# Designing a minibinder for a flavodoxin-like protein

The target is a flavodoxin-like domain-containing protein from Bacteroidota.

Target sequence: MKTAIIYSSKHGCTEKCSQTLANELSTNTSVINLDITDSIQFENYDTIILGGSIHAGMLNRSMKKFISKNLKEISEKKVGLFLCCMEEGEKAQEQFNNAFPEEIRNMAKVKGLFGGEFNFDRMNFIEKAIIKKIANIENNLSKINYKNISQFANEINQ

Starting binder sequence: NLEKLLEESKEKVIQVLNVFPGYLSDDKEIVKKSLERFKKLLEEALEEASPNLSEEEREKFRKMVEYWSKVASEEFEERLKFIEEKEQ

Computed backbone of the complex, before any changes:
């Protein structure tokens, strides 16, 4: 049995959550960044996990296009969906429901909200100054929900 | 090198916007006001940092502010289009 975790983003929260999730899965797991390749050999995988982030209140464009292009192939697999966002509670669930199309949400076996973060370690001094001014944030802020990642992994591992 | 730094910051703009007051509102006037506030804060960040910067550093900061303003304007326009489509 093989699993693919497919996400779109470079050096972001979605990448970190994808790696964390992969470390908790019991099967051979490939972590695939759509910004590097969108050509997936679906015959290699029994389970497909799609990780998204929010852009203008919608799923990020690369992931949205990937789902639309490959819906048939994805629907033949065990499907997991997760979203990284800074919102919590009902607003996070609303963002999840708006992000992923109803069809894929209905077939997904496992769904998760993994939270989000601001990580100043990869920011230059200009970016730090701007973010501190705009968001009034002076230190790294992580709202990654590791319990939800572990629960998601336990459900996939069943 | 500067072009690469600008492109690498795009994801950070999006992350900040997702927590910026008014960006994800369903009220078009609130969204428009939020964009103006975002741009004003960018200019203030440059102004506040400028006295402590060399000329070269100040120019890089200005270019980053211009890029963030450009990316933010594009993202707010997408948000406004989304609201208009929902009103259908």

Every structure and binding outcome described here is a computational prediction, not a measurement.

## Trial 1

What happens when the starting binder receives I14L in helix 1 and E78L in helix 3?

Prediction: The pair improves binding. Binder I14 rests against target H55, which L14 only grazes. Binder E78 skims target A56, and L78 skims both H55 and A56. Removing a charge beside this loop may help, but such faint contacts do not explain the gain or single out either mutation. Both are kept, and this variant becomes the working design.

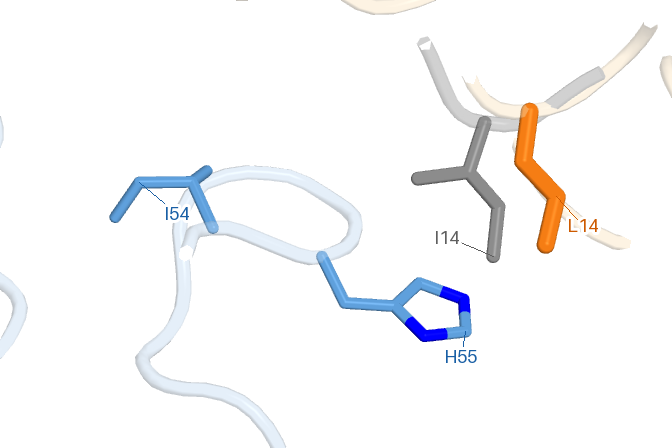
I14L is shown beside target I54 and H55, with the old side chain gray, the new one orange and target residues blue. These views use one predicted model apiece and draw its polar contacts as dashes; the text follows the consensus of the predictions, so the two can differ.

## Trial 2

How does the working design respond to F38I in helix 2 and L53Q in the following loop?

Prediction: Binding is essentially unchanged. Binder I38 meets target I134 as F38 did, suggesting that an aromatic ring is not required there. Polar Q53 gives up the leucine's contact with target F125. Around target I130, binder L42 and A45 lose contact while M64 and V65 gain it, perhaps balancing out. Neither mutation is kept.

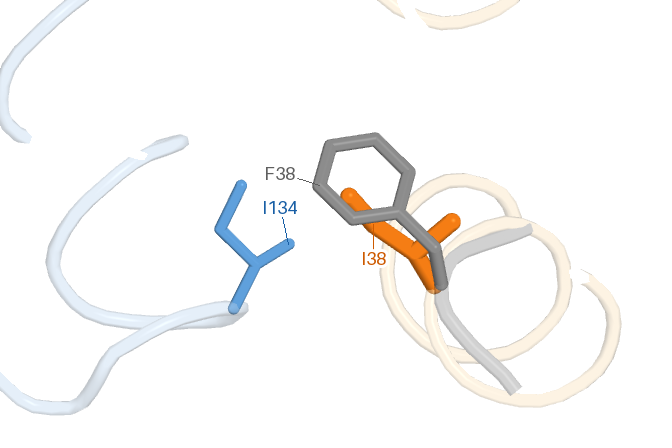
F38I is shown with target I134.

## Trial 3

What comes of combining K12Q and V19I in helix 1 with K60L in helix 3?

Prediction: Binding is improved. Binder Q12 stays against target M123 and E127, though the lysine's salt bridge to E127 is gone. I19, one carbon larger than valine, reaches target F118 as well as M86. L60 settles against target I126, which K60 only brushed.

Fuller coverage of these hydrophobic side chains plausibly outweighs the lost charge pair, although no mutation is tested alone. All three enter the working design.

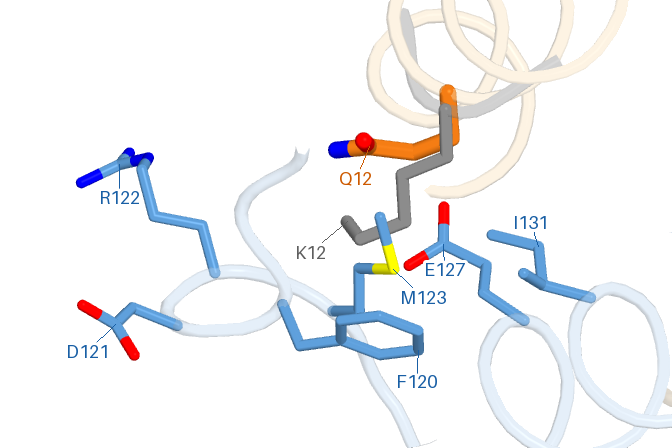
K12Q is shown with target residues including R122, M123 and E127.

## Trial 4

What is the effect of E44W in helix 2 together with R79K in helix 3?

Prediction: These mutations impair binding. Binder E44 forms a salt bridge with target K133; tryptophan can lie against that lysine but cannot pair with its charge. Binder E48 also loses its packing against K133. At binder position 79, light contact with target A56 and G57 shrinks to A56 alone. The disturbance around K133 seems the likelier cause, and both mutations are discarded.

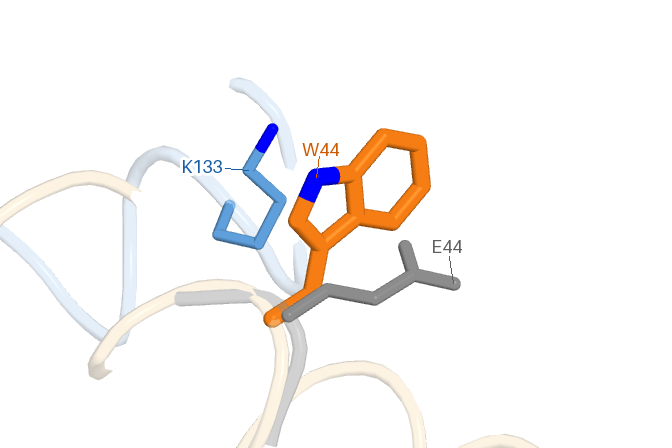
E44W is shown with target K133.

## Trial 5

How does the binder fare with L5M in helix 1, S34A in helix 2 and E87R in helix 4?

Prediction: Binding stays about the same. Binder M5, like L5, only skims target N124. Binder positions 34 and 87 have no lasting contact with the target before or after, which may be why even a charge reversal is tolerated. The working design is left as it is.

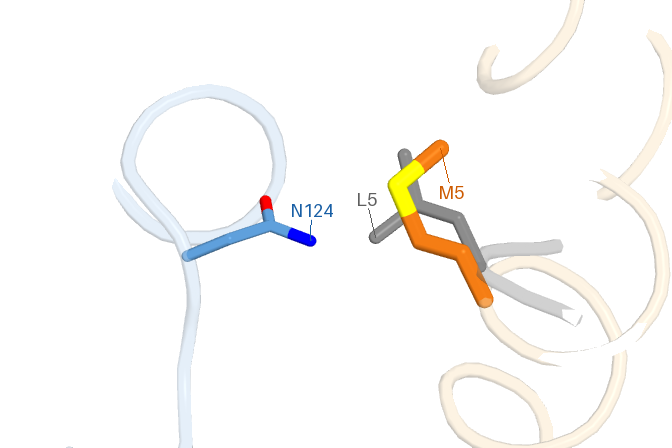
L5M is shown with target N124.

## Trial 6

What follows from L24E, in the loop after helix 1, and L78D in helix 3?

Prediction: Binding is reduced. Binder L24 lightly touches target A56, G57, E87 and Q95. E24 leans on G57 and hydrogen-bonds to Q95, but also brings its negative charge close to target E87. D78 trades the leucine's faint contacts with target H55 and A56 for a salt bridge with target R61.

Charge repulsion and the cost of stripping water from two acidic groups may exceed what the new bonds provide. Neither mutation is adopted.

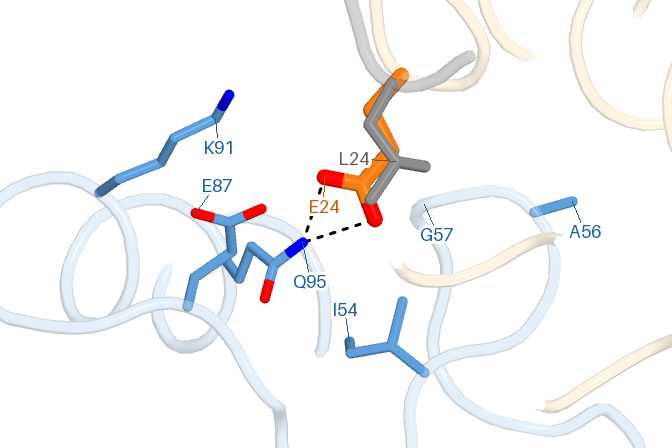
L24E is shown with target residues including G57, E87 and Q95.

## Trial 7

What do Q15P and I19V, both in helix 1, do to the working design?

Prediction: Together they weaken binding. Binder P15 still meets target F118 but lacks the glutamine's hydrogen bond to the backbone of target N119. Proline can also strain a helix. The shorter V19 retains target M86 and loses F118, reversing the gain in contact from trial 3. Either mutation could be responsible, and both are set aside.

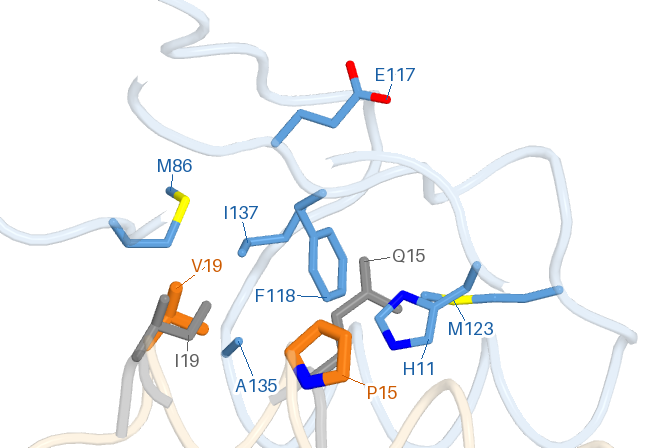
Q15P and I19V are shown with target residues including M86 and F118.

## Trial 8

How does binding respond to E11I in helix 1 paired with the loop mutation L53Q?

Prediction: There is no appreciable change. Binder I11 keeps the glutamate's contact with target K10 and adds target H11, while binder L42 loses target I130. L53 only grazes target F125 in the current working design, as does Q53. With trial 2, this suggests that position 53 contributes little. Neither mutation is carried forward.

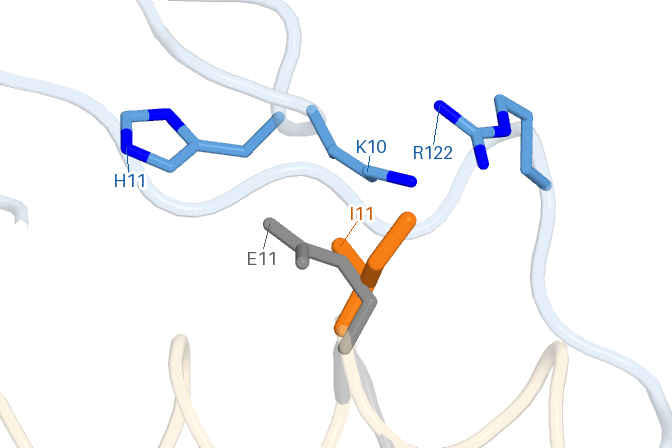
E11I is shown with target K10, H11 and R122.

## Trial 9

What results from Q15A and I19V in helix 1 plus F61A in helix 3?

Prediction: Binding is impaired. Binder A15 touches target F118 but cannot hydrogen-bond to target N119, and V19 again falls short of F118. Binder F61 spans target I126, A129 and I130, whereas alanine reaches only I126. Binder E75 also loses its hydrogen bond to target H55.

All three side chains shrink, probably leaving the hydrophobic surface less well covered, though their separate costs are unknown. None is retained.

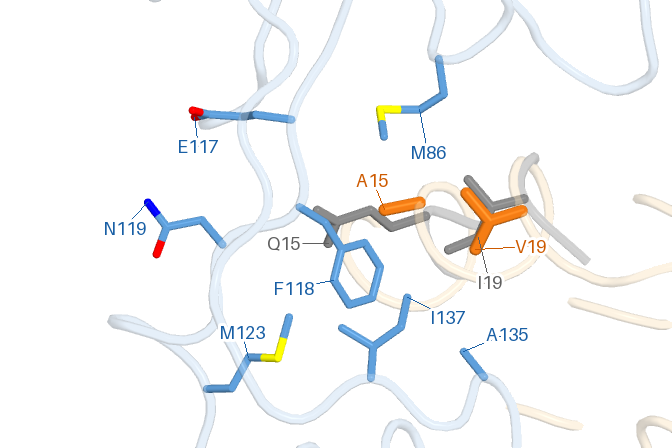
I19V and Q15A are shown with target residues including M86, F118 and N119.

## Trial 10

What happens with K40E and A49N in helix 2 and F76Y in helix 3?

Prediction: Binding holds roughly level. Binder positions 40 and 76 make no consistent target contact with either side chain. N49 gains only a glancing touch of target A129. These sites seem too peripheral to matter much, and the working design stays the same.

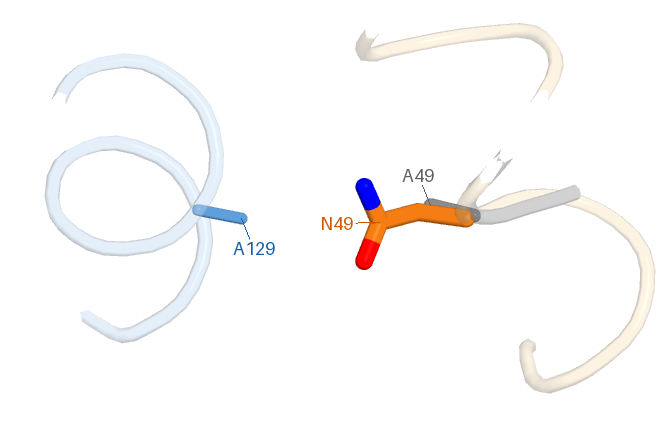
A49N is shown with target A129.

## Trial 11

What is the outcome of Q12P and Q15L in helix 1 with S73D in helix 3?

Prediction: The trio leaves binding much as it was. Binder P12 preserves the contacts with target M123 and E127, and position 73 remains clear of the target. Binder L15 loses the hydrogen bond to target N119 but lies against target F118 and H11, while binder S9 gains a hydrogen bond to target E127.

Leucine's hydrophobic bulk may make up for the missing bond at position 15. These mutations are not taken forward.

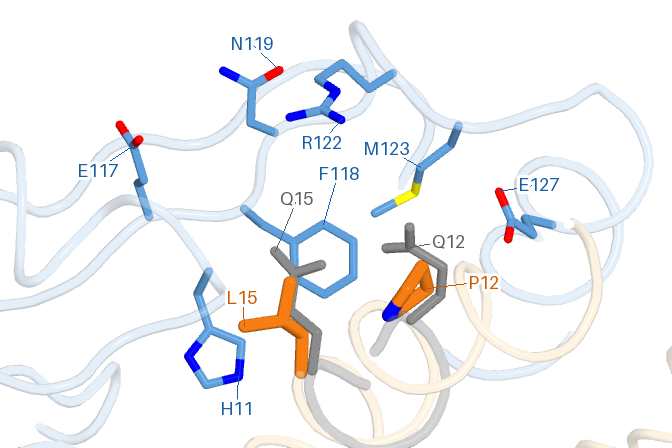
Q15L and Q12P are shown with target residues including H11, F118, M123 and E127.

## Trial 12

How does the design fare with Q15N in helix 1, F38T in helix 2 and R79L in helix 3?

Prediction: Binding is weaker. Binder N15, one carbon shorter than glutamine, keeps target F118 but loses the hydrogen bond to target N119. Small, polar T38 hardly reaches target I134, which both phenylalanine and the isoleucine of trial 2 contact well. L79 skims target A56 but no longer G57.

Poorer fit at binder positions 15 and 38 is a plausible explanation, without either being isolated. All three mutations are dropped.

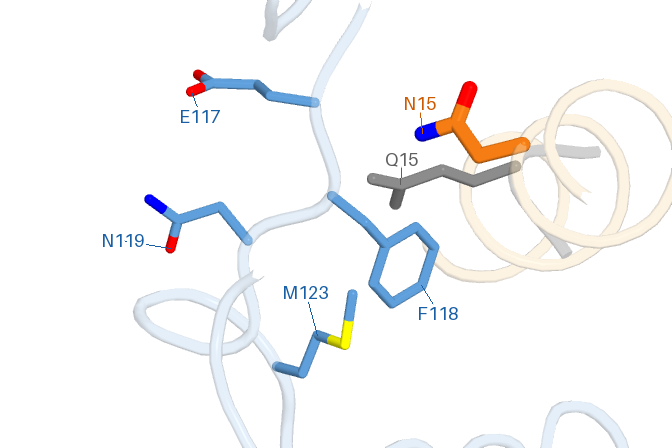
Q15N is shown with target E117, F118, N119 and M123.

## Trial 13

What comes of Q15L in helix 1, F82P in the loop after helix 3 and E87R in helix 4?

Prediction: This combination strengthens binding. Binder L15 holds target F118 without the N119 hydrogen bond. P82 gives up the phenylalanine's contacts with target M58 and N98, and binder R87 stays away from the target. Elsewhere, binder E11 and L14 now press against target H55, and L14 forms a backbone-to-backbone hydrogen bond with target A56. Binder Q12 and W68 lose target E127, and E75 loses its hydrogen bond to H55.

Helix 1 appears to sit more closely against the target's H55 loop. Q15L and E87R each appeared in earlier combinations with no predicted gain, but that does not establish F82P as the cause. All three join the working design.

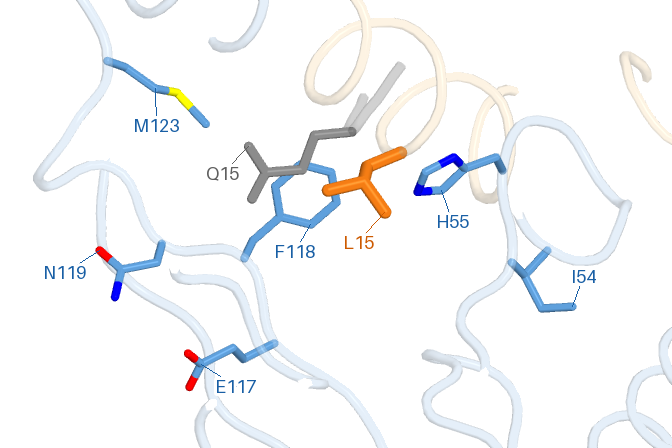
Q15L is shown with target residues including H55, F118 and N119.

## Trial 14

What is the effect of E11W and N18I, both in helix 1?

Prediction: Binding is sharply reduced. Binder N18 hydrogen-bonds to the backbone of target I54, A56 and G57. Isoleucine has no side-chain amide to do this and merely rests against target A56 and E87. Binder L14 also loses its backbone bond to A56. W11 keeps the glutamate's contact with target H55 and adds target K10.

Loss of the hydrogen-bond network is the likeliest cause, though the bulky tryptophan may contribute. Both mutations are rejected.

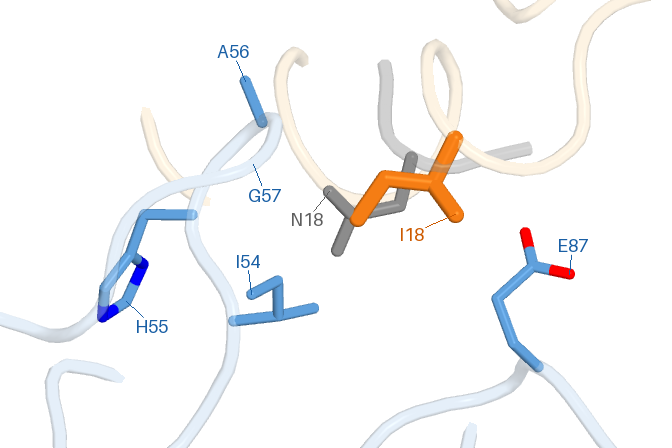
N18I is shown with target I54, H55, A56, G57 and E87.

## Trial 15

How does the working design respond to E48R in helix 2 and F61Y in helix 3?

Prediction: The pair impairs binding. Binder E48 forms a salt bridge with target K133, whereas R48 puts a positive charge beside it; binder E44 also loses its packing against that lysine. Y61 keeps target I126 and gains N124 but leaves A129 and I130, perhaps because its hydroxyl suits that nonpolar patch poorly. Both changes could contribute, and neither is kept.

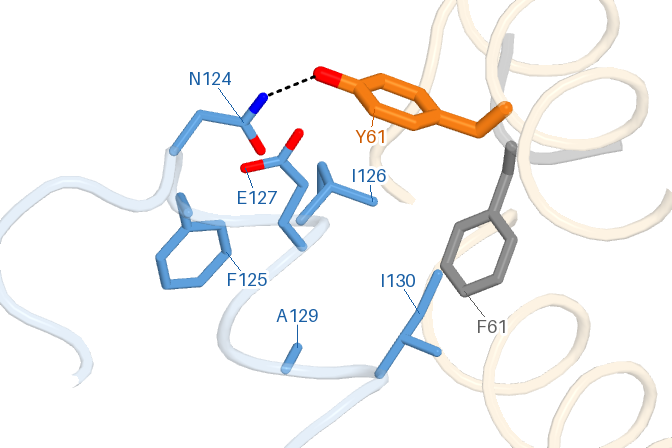
F61Y is shown with target residues including N124, I126, A129 and I130.

## The final design

The best design overall is that of trial 13, carrying K12Q, I14L, Q15L, V19I, K60L, E78L, F82P and E87R. Its predicted binding is far better than that of the starting binder, and its interface is modelled with confidence.

Final binder sequence: NLEKLLEESKEQVLLVLNIFPGYLSDDKEIVKKSLERFKKLLEEALEEASPNLSEEERELFRKMVEYWSKVASEEFELRLKPIEEKRQ

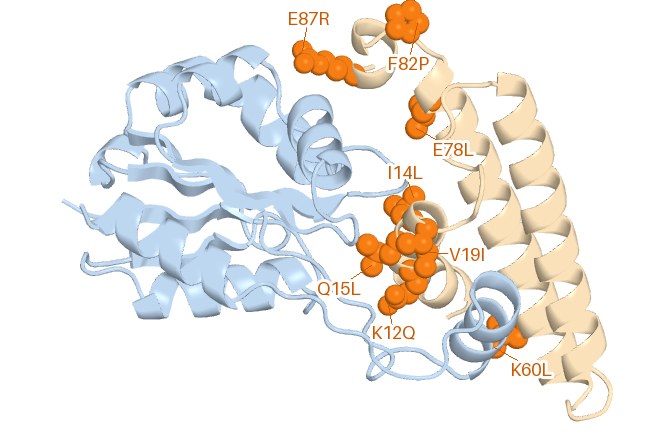
The final complex is shown with the target pale blue, the binder pale orange and side chains that differ from the start as orange spheres.

## What the predictions favor

At the target's I54–G57 loop, the predictions favor hydrogen bonds to the backbone. Binder N18 supplies these through its amide, supported by the backbone of L14. The largest predicted loss comes in the trial that makes position 18 hydrophobic.

Target M86 and F118 appear to suit substantial aliphatic side chains, as in binder I19 and L15. Glutamine also serves at position 15, while variants with proline, alanine or asparagine there, or valine at 19, all have reduced predicted binding.

Along the target helix bearing I126, I130 and I134, the modelled interface relies on broad hydrophobic coverage from binder F20, F38, L41, L42, L60, F61, M64 and W68. Isoleucine seems tolerated at 38. The predictions disfavor combinations containing threonine there, or alanine or tyrosine at 61.

Target K133 appears to want acidic partners, provided by binder E44 and E48. The results argue against replacing these or placing a positive charge beside K133, and against bringing an acidic side chain near target E87. Because every trial combines mutations, these preferences remain inferences from the predicted structures.